Researcher: The surface this minibinder covers on quinol monooxygenase spans helices, strands and loops, and mixes aromatic side chains with acidic ones.

The target sequence is: MYTVAVSFIVPADRRDEFVAAALEDGRRSTADEPGTRAFDLITDAEDPNRFYLYEAYDDEAAFDAHCEGEHFAKFFEAVGGWAEGPTWLLRGTRVADPATV

The 90-residue starting binder is: MDKKIKKIAEALRNSDDEKLEKKLNAEKGKAQMSTNPDKVIKKGAEVIVEIALELIGKELDPKIAEKALRKFVEQGPGESFFDLLIEAAQ

How do they meet?

Modeller: Every structure and binding effect here is computed, and nothing is measured. On binder helix 2, M33 sits among target V6, F63, F72, F76, P86 and W88, while Q32 makes a backbone hydrogen bond to target W88. Each step mutates the parent, meaning the best design so far.

Researcher: What do N25L, A26M and M33V, all in helix 2, do?

Modeller: Predicted binding is much weaker. In the parent, N25 touches target G80 and A26 touches target A73, but the variant cannot be placed reliably. Valine may be too short for the hydrophobic pocket around M33, though any of the mutations could contribute.

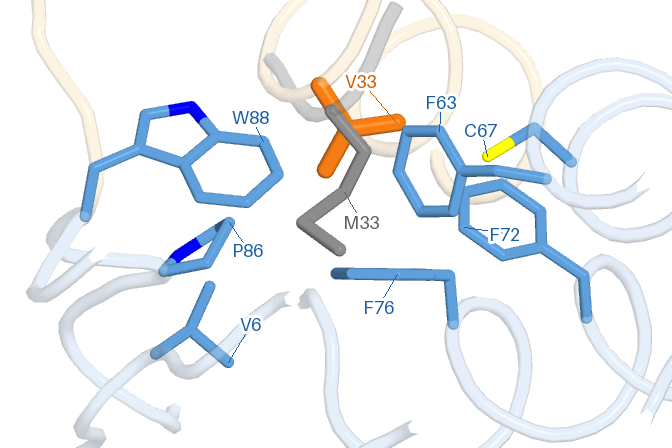
M33V among target F63, F72, F76 and W88, with the old side chain gray, the new one orange and target residues blue. Here and below, any dashes link polar atoms that lie close in one sampled model; the description keeps to bonds found in a majority of the models.

Researcher: And M33F, with T35M in the following loop?

Modeller: Predicted affinity is lower. F33 gains target C67 but loses F76. M35 reaches target Y2 but gives up threonine's hydrogen bond to target D64, and binder A26 leaves target A73. The new contacts apparently do not repay those losses.

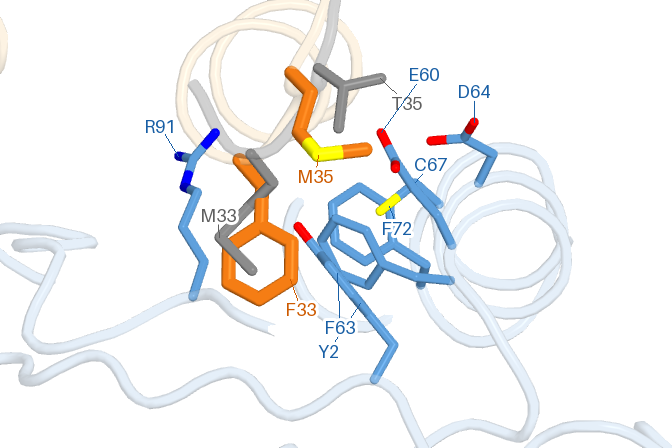
M33F and T35M with target Y2, E60, F63, D64, C67 and F72.

Researcher: What about G29L and Q32Y in helix 2, with P77R in a later loop?

Modeller: That step is computed to be strongly unfavorable. The parent's G29 grazes target F72 and F76, its Q32 lies on target P86, and its P77 on target E84. No dependable pose emerges for the variant, so crowding by L29 is only a possibility.

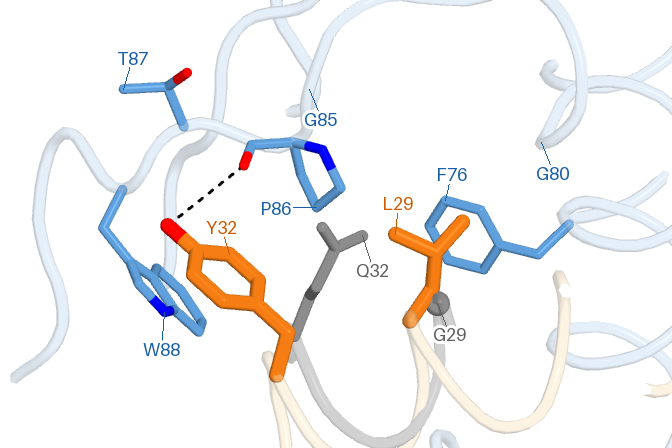
Q32Y and G29L near target F76, P86 and W88.

Researcher: How does N25D fare with the loop mutation S34M?

Modeller: Predicted binding is far weaker. N25 originally rests on target G80 and S34 just brushes target R91, while the new arrangement is uncertain. Aspartate might be repelled by nearby target E77, but its effect is not isolated.

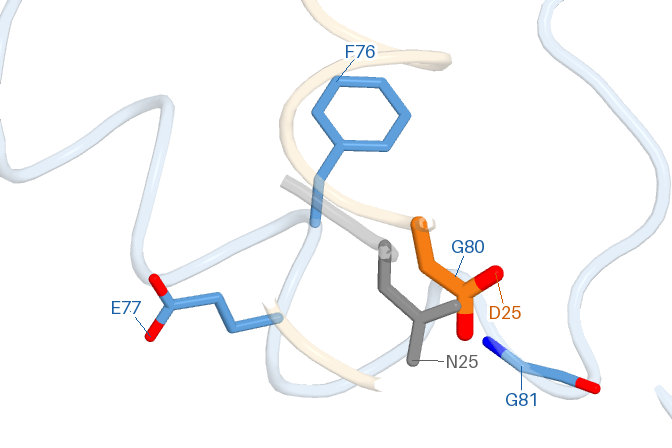
N25D beside target F76, E77, G80 and G81.

Researcher: What follows from A26L and T35K?

Modeller: Predicted affinity is higher, and both mutations enter the parent. L26 keeps target A73 and extends to F72, plausibly burying more of that ring. K35 trades threonine's contacts with target E60, F63 and D64 for a salt bridge to E60. Either change could supply the gain.

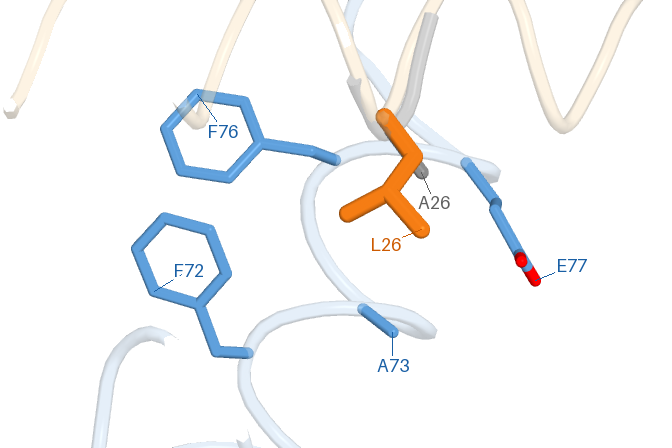
A26L beside target F72, A73, F76 and E77.

Researcher: And L26A, S34K and K35T together?

Modeller: They make predicted binding much weaker. K34 forms salt bridges with target D64 and E68, but A26 loses leucine's packing, T35 loses the bridge to target E60, and binder P77 leaves target E84. This is the starting design plus S34K, so lysine at 34 does not replace what the reversions remove.

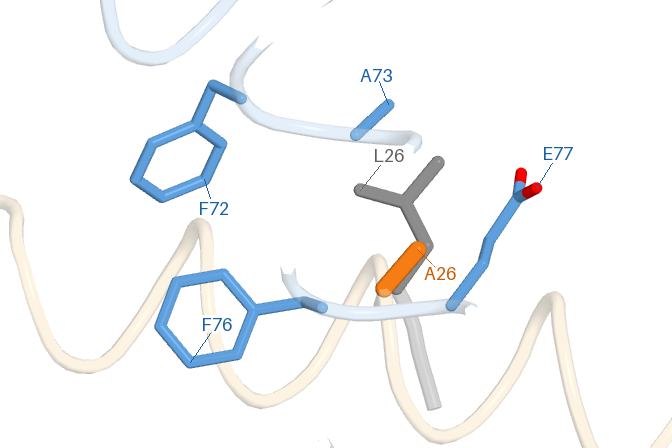
L26A beside target F72, A73, F76 and E77.

Researcher: What about K28N in helix 2, with P77Y?

Modeller: Predicted affinity is about the same, so the parent stays. Neither lysine nor asparagine at 28 holds a steady target contact. Y77 only skims target A83 and E84, where proline rested against E84, suggesting that contact matters little.

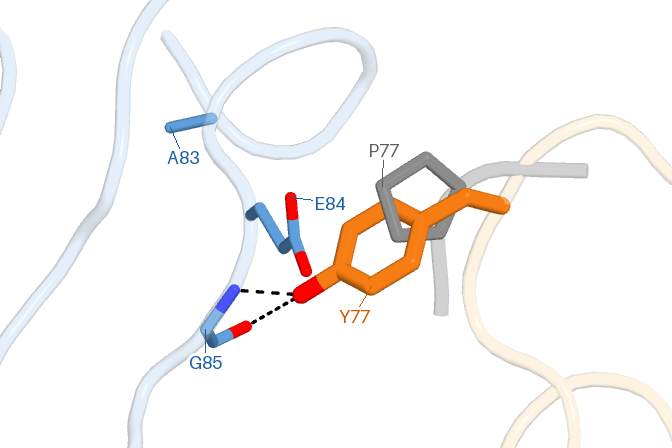
P77Y near target A83, E84 and G85.

Researcher: How do L26N and G29Q turn out?

Modeller: The pair is computed to be highly unfavorable, with no trustworthy pose. Polar asparagine may be a poor substitute for leucine against target F72 and A73, and glutamine may not fit where glycine approaches target F72 and F76.

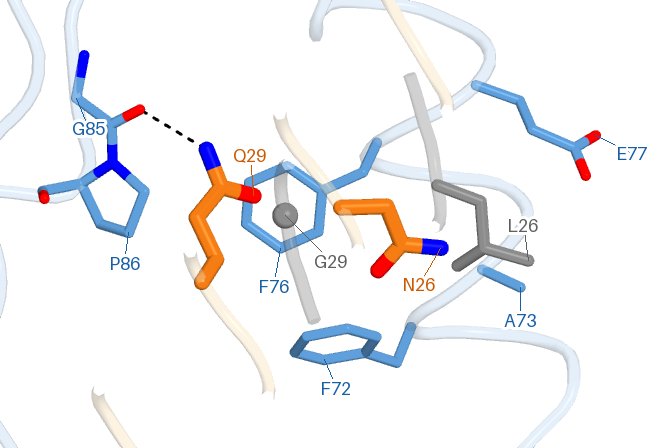
L26N and G29Q with target F72, A73, F76 and P86.

Researcher: What happens with K22R and K30Y in helix 2, plus P77Y?

Modeller: Predicted affinity is far lower. The parent's K22 lies against target E77, and its K30 pairs with target E68 while touching F72. The variant's contacts are unresolved, but tyrosine cannot keep that salt bridge. P77Y was tolerated alongside K28N, which points tentatively to the helix mutations.

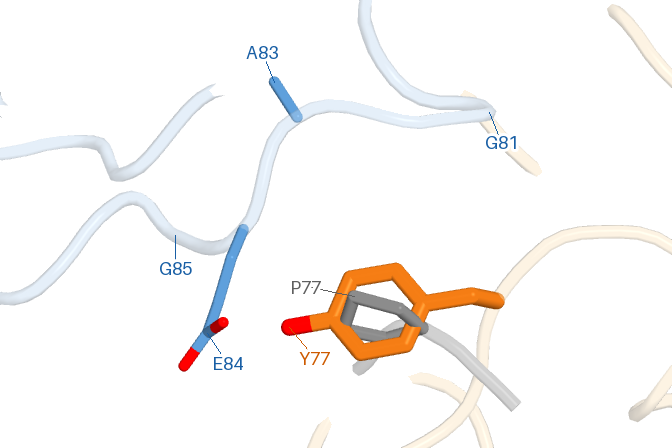
P77Y near target G81, A83, E84 and G85.

Researcher: And K22T with M33Y?

Modeller: Much weaker binding is predicted. T22 still touches target E77, and Y33 keeps methionine's partners while adding target C67 and a hydrogen bond to target E55. The contacts do not explain the loss, though burying a rigid ring and its hydroxyl could be costly.

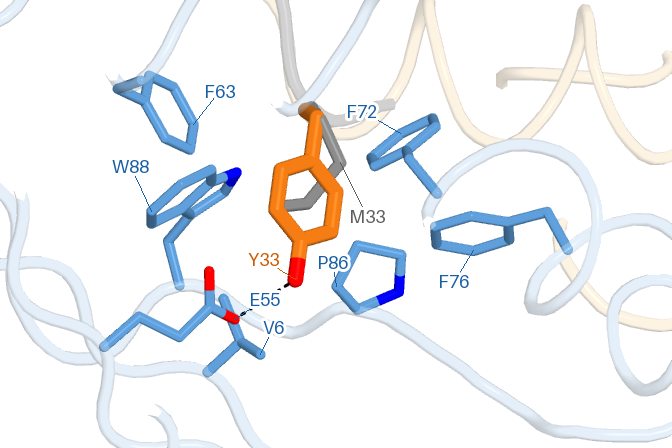
M33Y among target V6, E55, F63, F72, F76 and W88.

Researcher: What do K22H, M33L and S34D give?

Modeller: Predicted binding is weaker. H22 retains target E77, but L33 no longer reaches target V6 or F63, and D34 has no lasting contact. Binder Q32 also loses its backbone hydrogen bond to target W88. Branched leucine seems to fill the pocket less deeply than methionine.

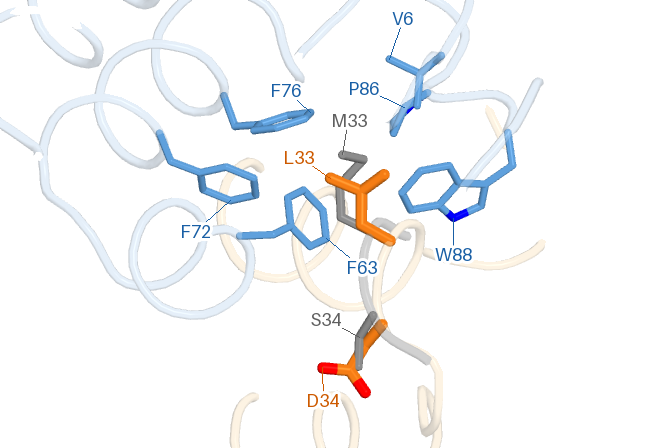
M33L and S34D with target V6, F63, F72, F76 and W88.

Researcher: How about L26V, K35H and P77K?

Modeller: Predicted affinity is essentially unchanged, and none is kept. V26 exchanges target F72 for E77, H35 replaces the salt bridge with hydrogen bonds to target E60 and D64, and K77 bonds to the backbone of target W82. Binder M33 loses target F76. Gains and losses may cancel.

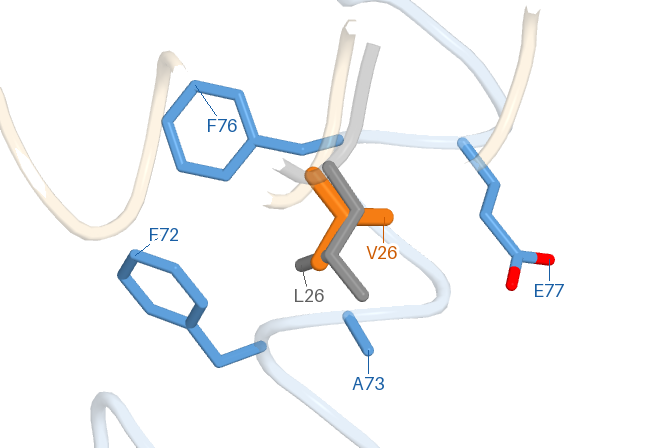
L26V beside target F72, A73, F76 and E77.

Researcher: What is the effect of K28I with G29R?

Modeller: It is computed to be very unfavorable, and the binder has no reliable placement. K28 had no steady contact to lose, whereas arginine puts bulk and charge where glycine lay close to target F72 and F76. That makes G29R the likelier cause.

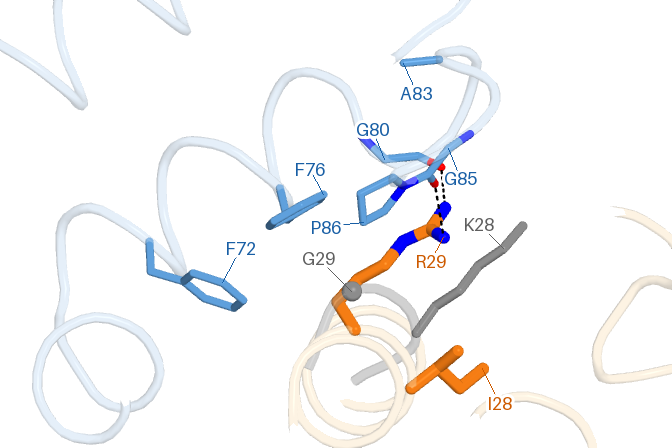
G29R and K28I near target F72, F76, G85 and P86.

Researcher: And K22H with M33L, leaving S34 alone?

Modeller: Predicted affinity is much lower. Again H22 keeps target E77 while L33 loses target V6 and F63. The drop was smaller with S34D included, so aspartate seems to help in this background, for reasons the contacts do not reveal.

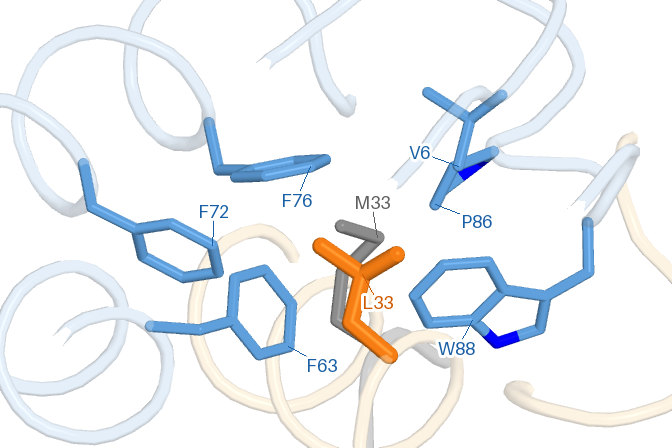
M33L among target V6, F63, F72, F76, P86 and W88.

Researcher: What about K23A and K28Y, both in helix 2?

Modeller: Predicted binding is stronger, and this becomes the parent. Neither lysine engaged the target steadily, nor does A23, but Y28 lies against target G85 and hydrogen-bonds to its backbone. Binder P77 shifts from target E84 to G81 and W82. Tyrosine plausibly suits the accessible backbone at a glycine, although K23A may contribute.

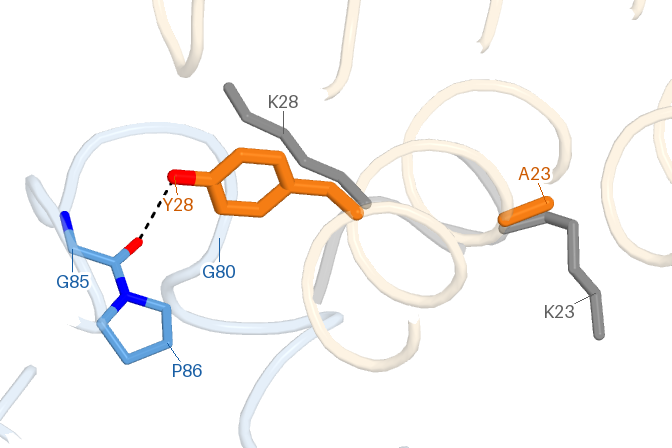
K28Y and K23A with target G80, G85 and P86.

Researcher: How does K30R do with Q75L in helix 4?

Modeller: There is no appreciable change in predicted affinity, and the parent stands. R30 swaps the salt bridge to target E68 for a hydrogen bond to the backbone of target C67 and contact with target F72, perhaps an even trade. Binder position 75 has no steady contact either way.

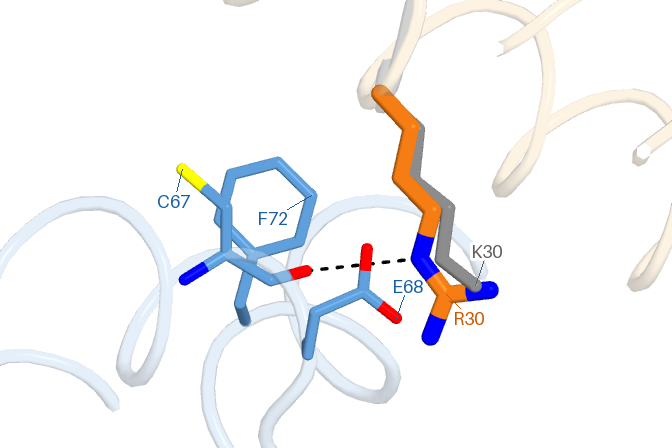
K30R beside target C67, E68 and F72.

Researcher: And Y28D with G29F?

Modeller: Far weaker binding is predicted, without a credible pose. Aspartate probably cannot reproduce tyrosine's reach to target G85, and phenylalanine at 29 would likely crowd target F72 and F76.

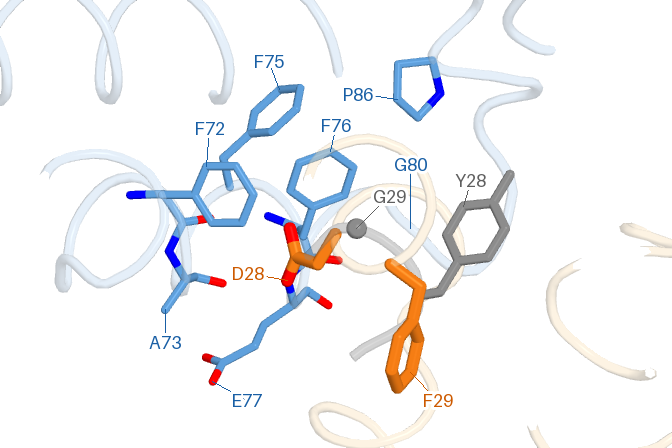
G29F and Y28D, laid onto the parent's pose, near target F72, F76, G80 and P86.

Researcher: What comes of L24V and K30R in helix 2, with F72L in the binder's helix 4?

Modeller: The step is computed to be favorable, and all three carry forward. R30 again trades target E68 for C67 and F72. Binder N25 gains a hydrogen bond to the backbone of target E77, binder P77 regains target E84, and Y28 loses its packing on target G85 but keeps the hydrogen bond. Binder positions 24 and 72 make no steady target contact. Since K30R with Q75L was neutral, they may act indirectly, by adjusting how the binder sits.

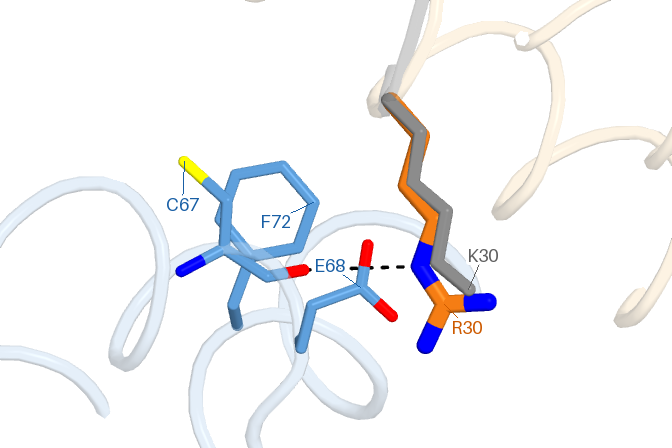
K30R with target C67, E68 and F72.

Researcher: What about Q32L and P77G, with L53K in helix 3?

Modeller: Predicted affinity is much lower. L32 preserves the contact with target P86 and the backbone bond to W88, but G77 loses proline's contacts with target G81, W82 and E84. Position 53 has no steady target partner before or after. Glycine may loosen the loop, or lysine may disturb the binder's fold.

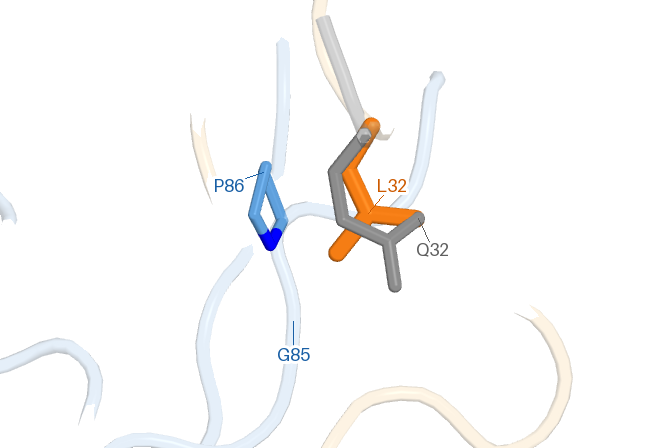
Q32L beside target G85 and P86.

Researcher: Which design is best overall?

Modeller: The one carrying K23A, L24V, A26L, K28Y, K30R, T35K and F72L. Its predicted binding is much stronger than the starting design's, and its interface is modelled with confidence.

Its sequence is: MDKKIKKIAEALRNSDDEKLEKAVNLEYGRAQMSKNPDKVIKKGAEVIVEIALELIGKELDPKIAEKALRKLVEQGPGESFFDLLIEAAQ

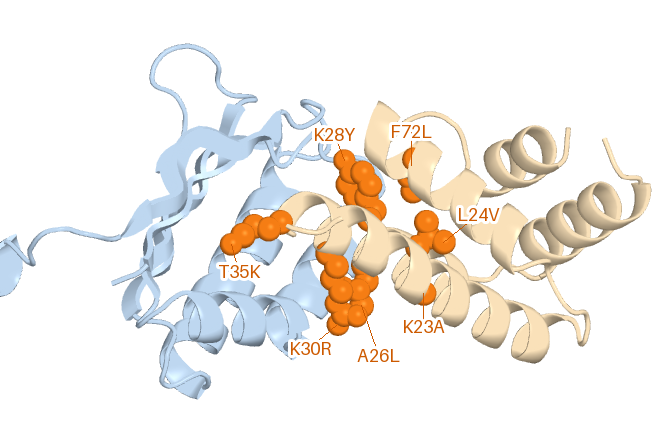
The whole final complex, with the target pale blue, the binder pale orange and side chains that differ from the start as orange spheres.

Researcher: So what does this target want from a binder?

Modeller: The predictions favor a helix fitted closely to the aromatic patch, with flexible M33 reaching target V6 and F63, tiny G29 beside target F72 and F76, and a hydrophobic residue such as L26 over target F72 and A73. Around that center, they favor hydrogen bonds from binder N25, Y28, R30 and Q32 to target E77, G85, C67 and W88, respectively. At the edges, binder K22 rests on target E77, K35 offers target E60 a positive partner, and P77 covers the target loop at G81, W82 and E84, though positions 35 and 77 tolerate some alternatives.

They argue against bulk at 29, branched or aromatic replacements at 33, and, more tentatively, aspartate at 25 or 28 and glycine at 77. Because the mutations come in groups, these preferences for single positions remain inferences.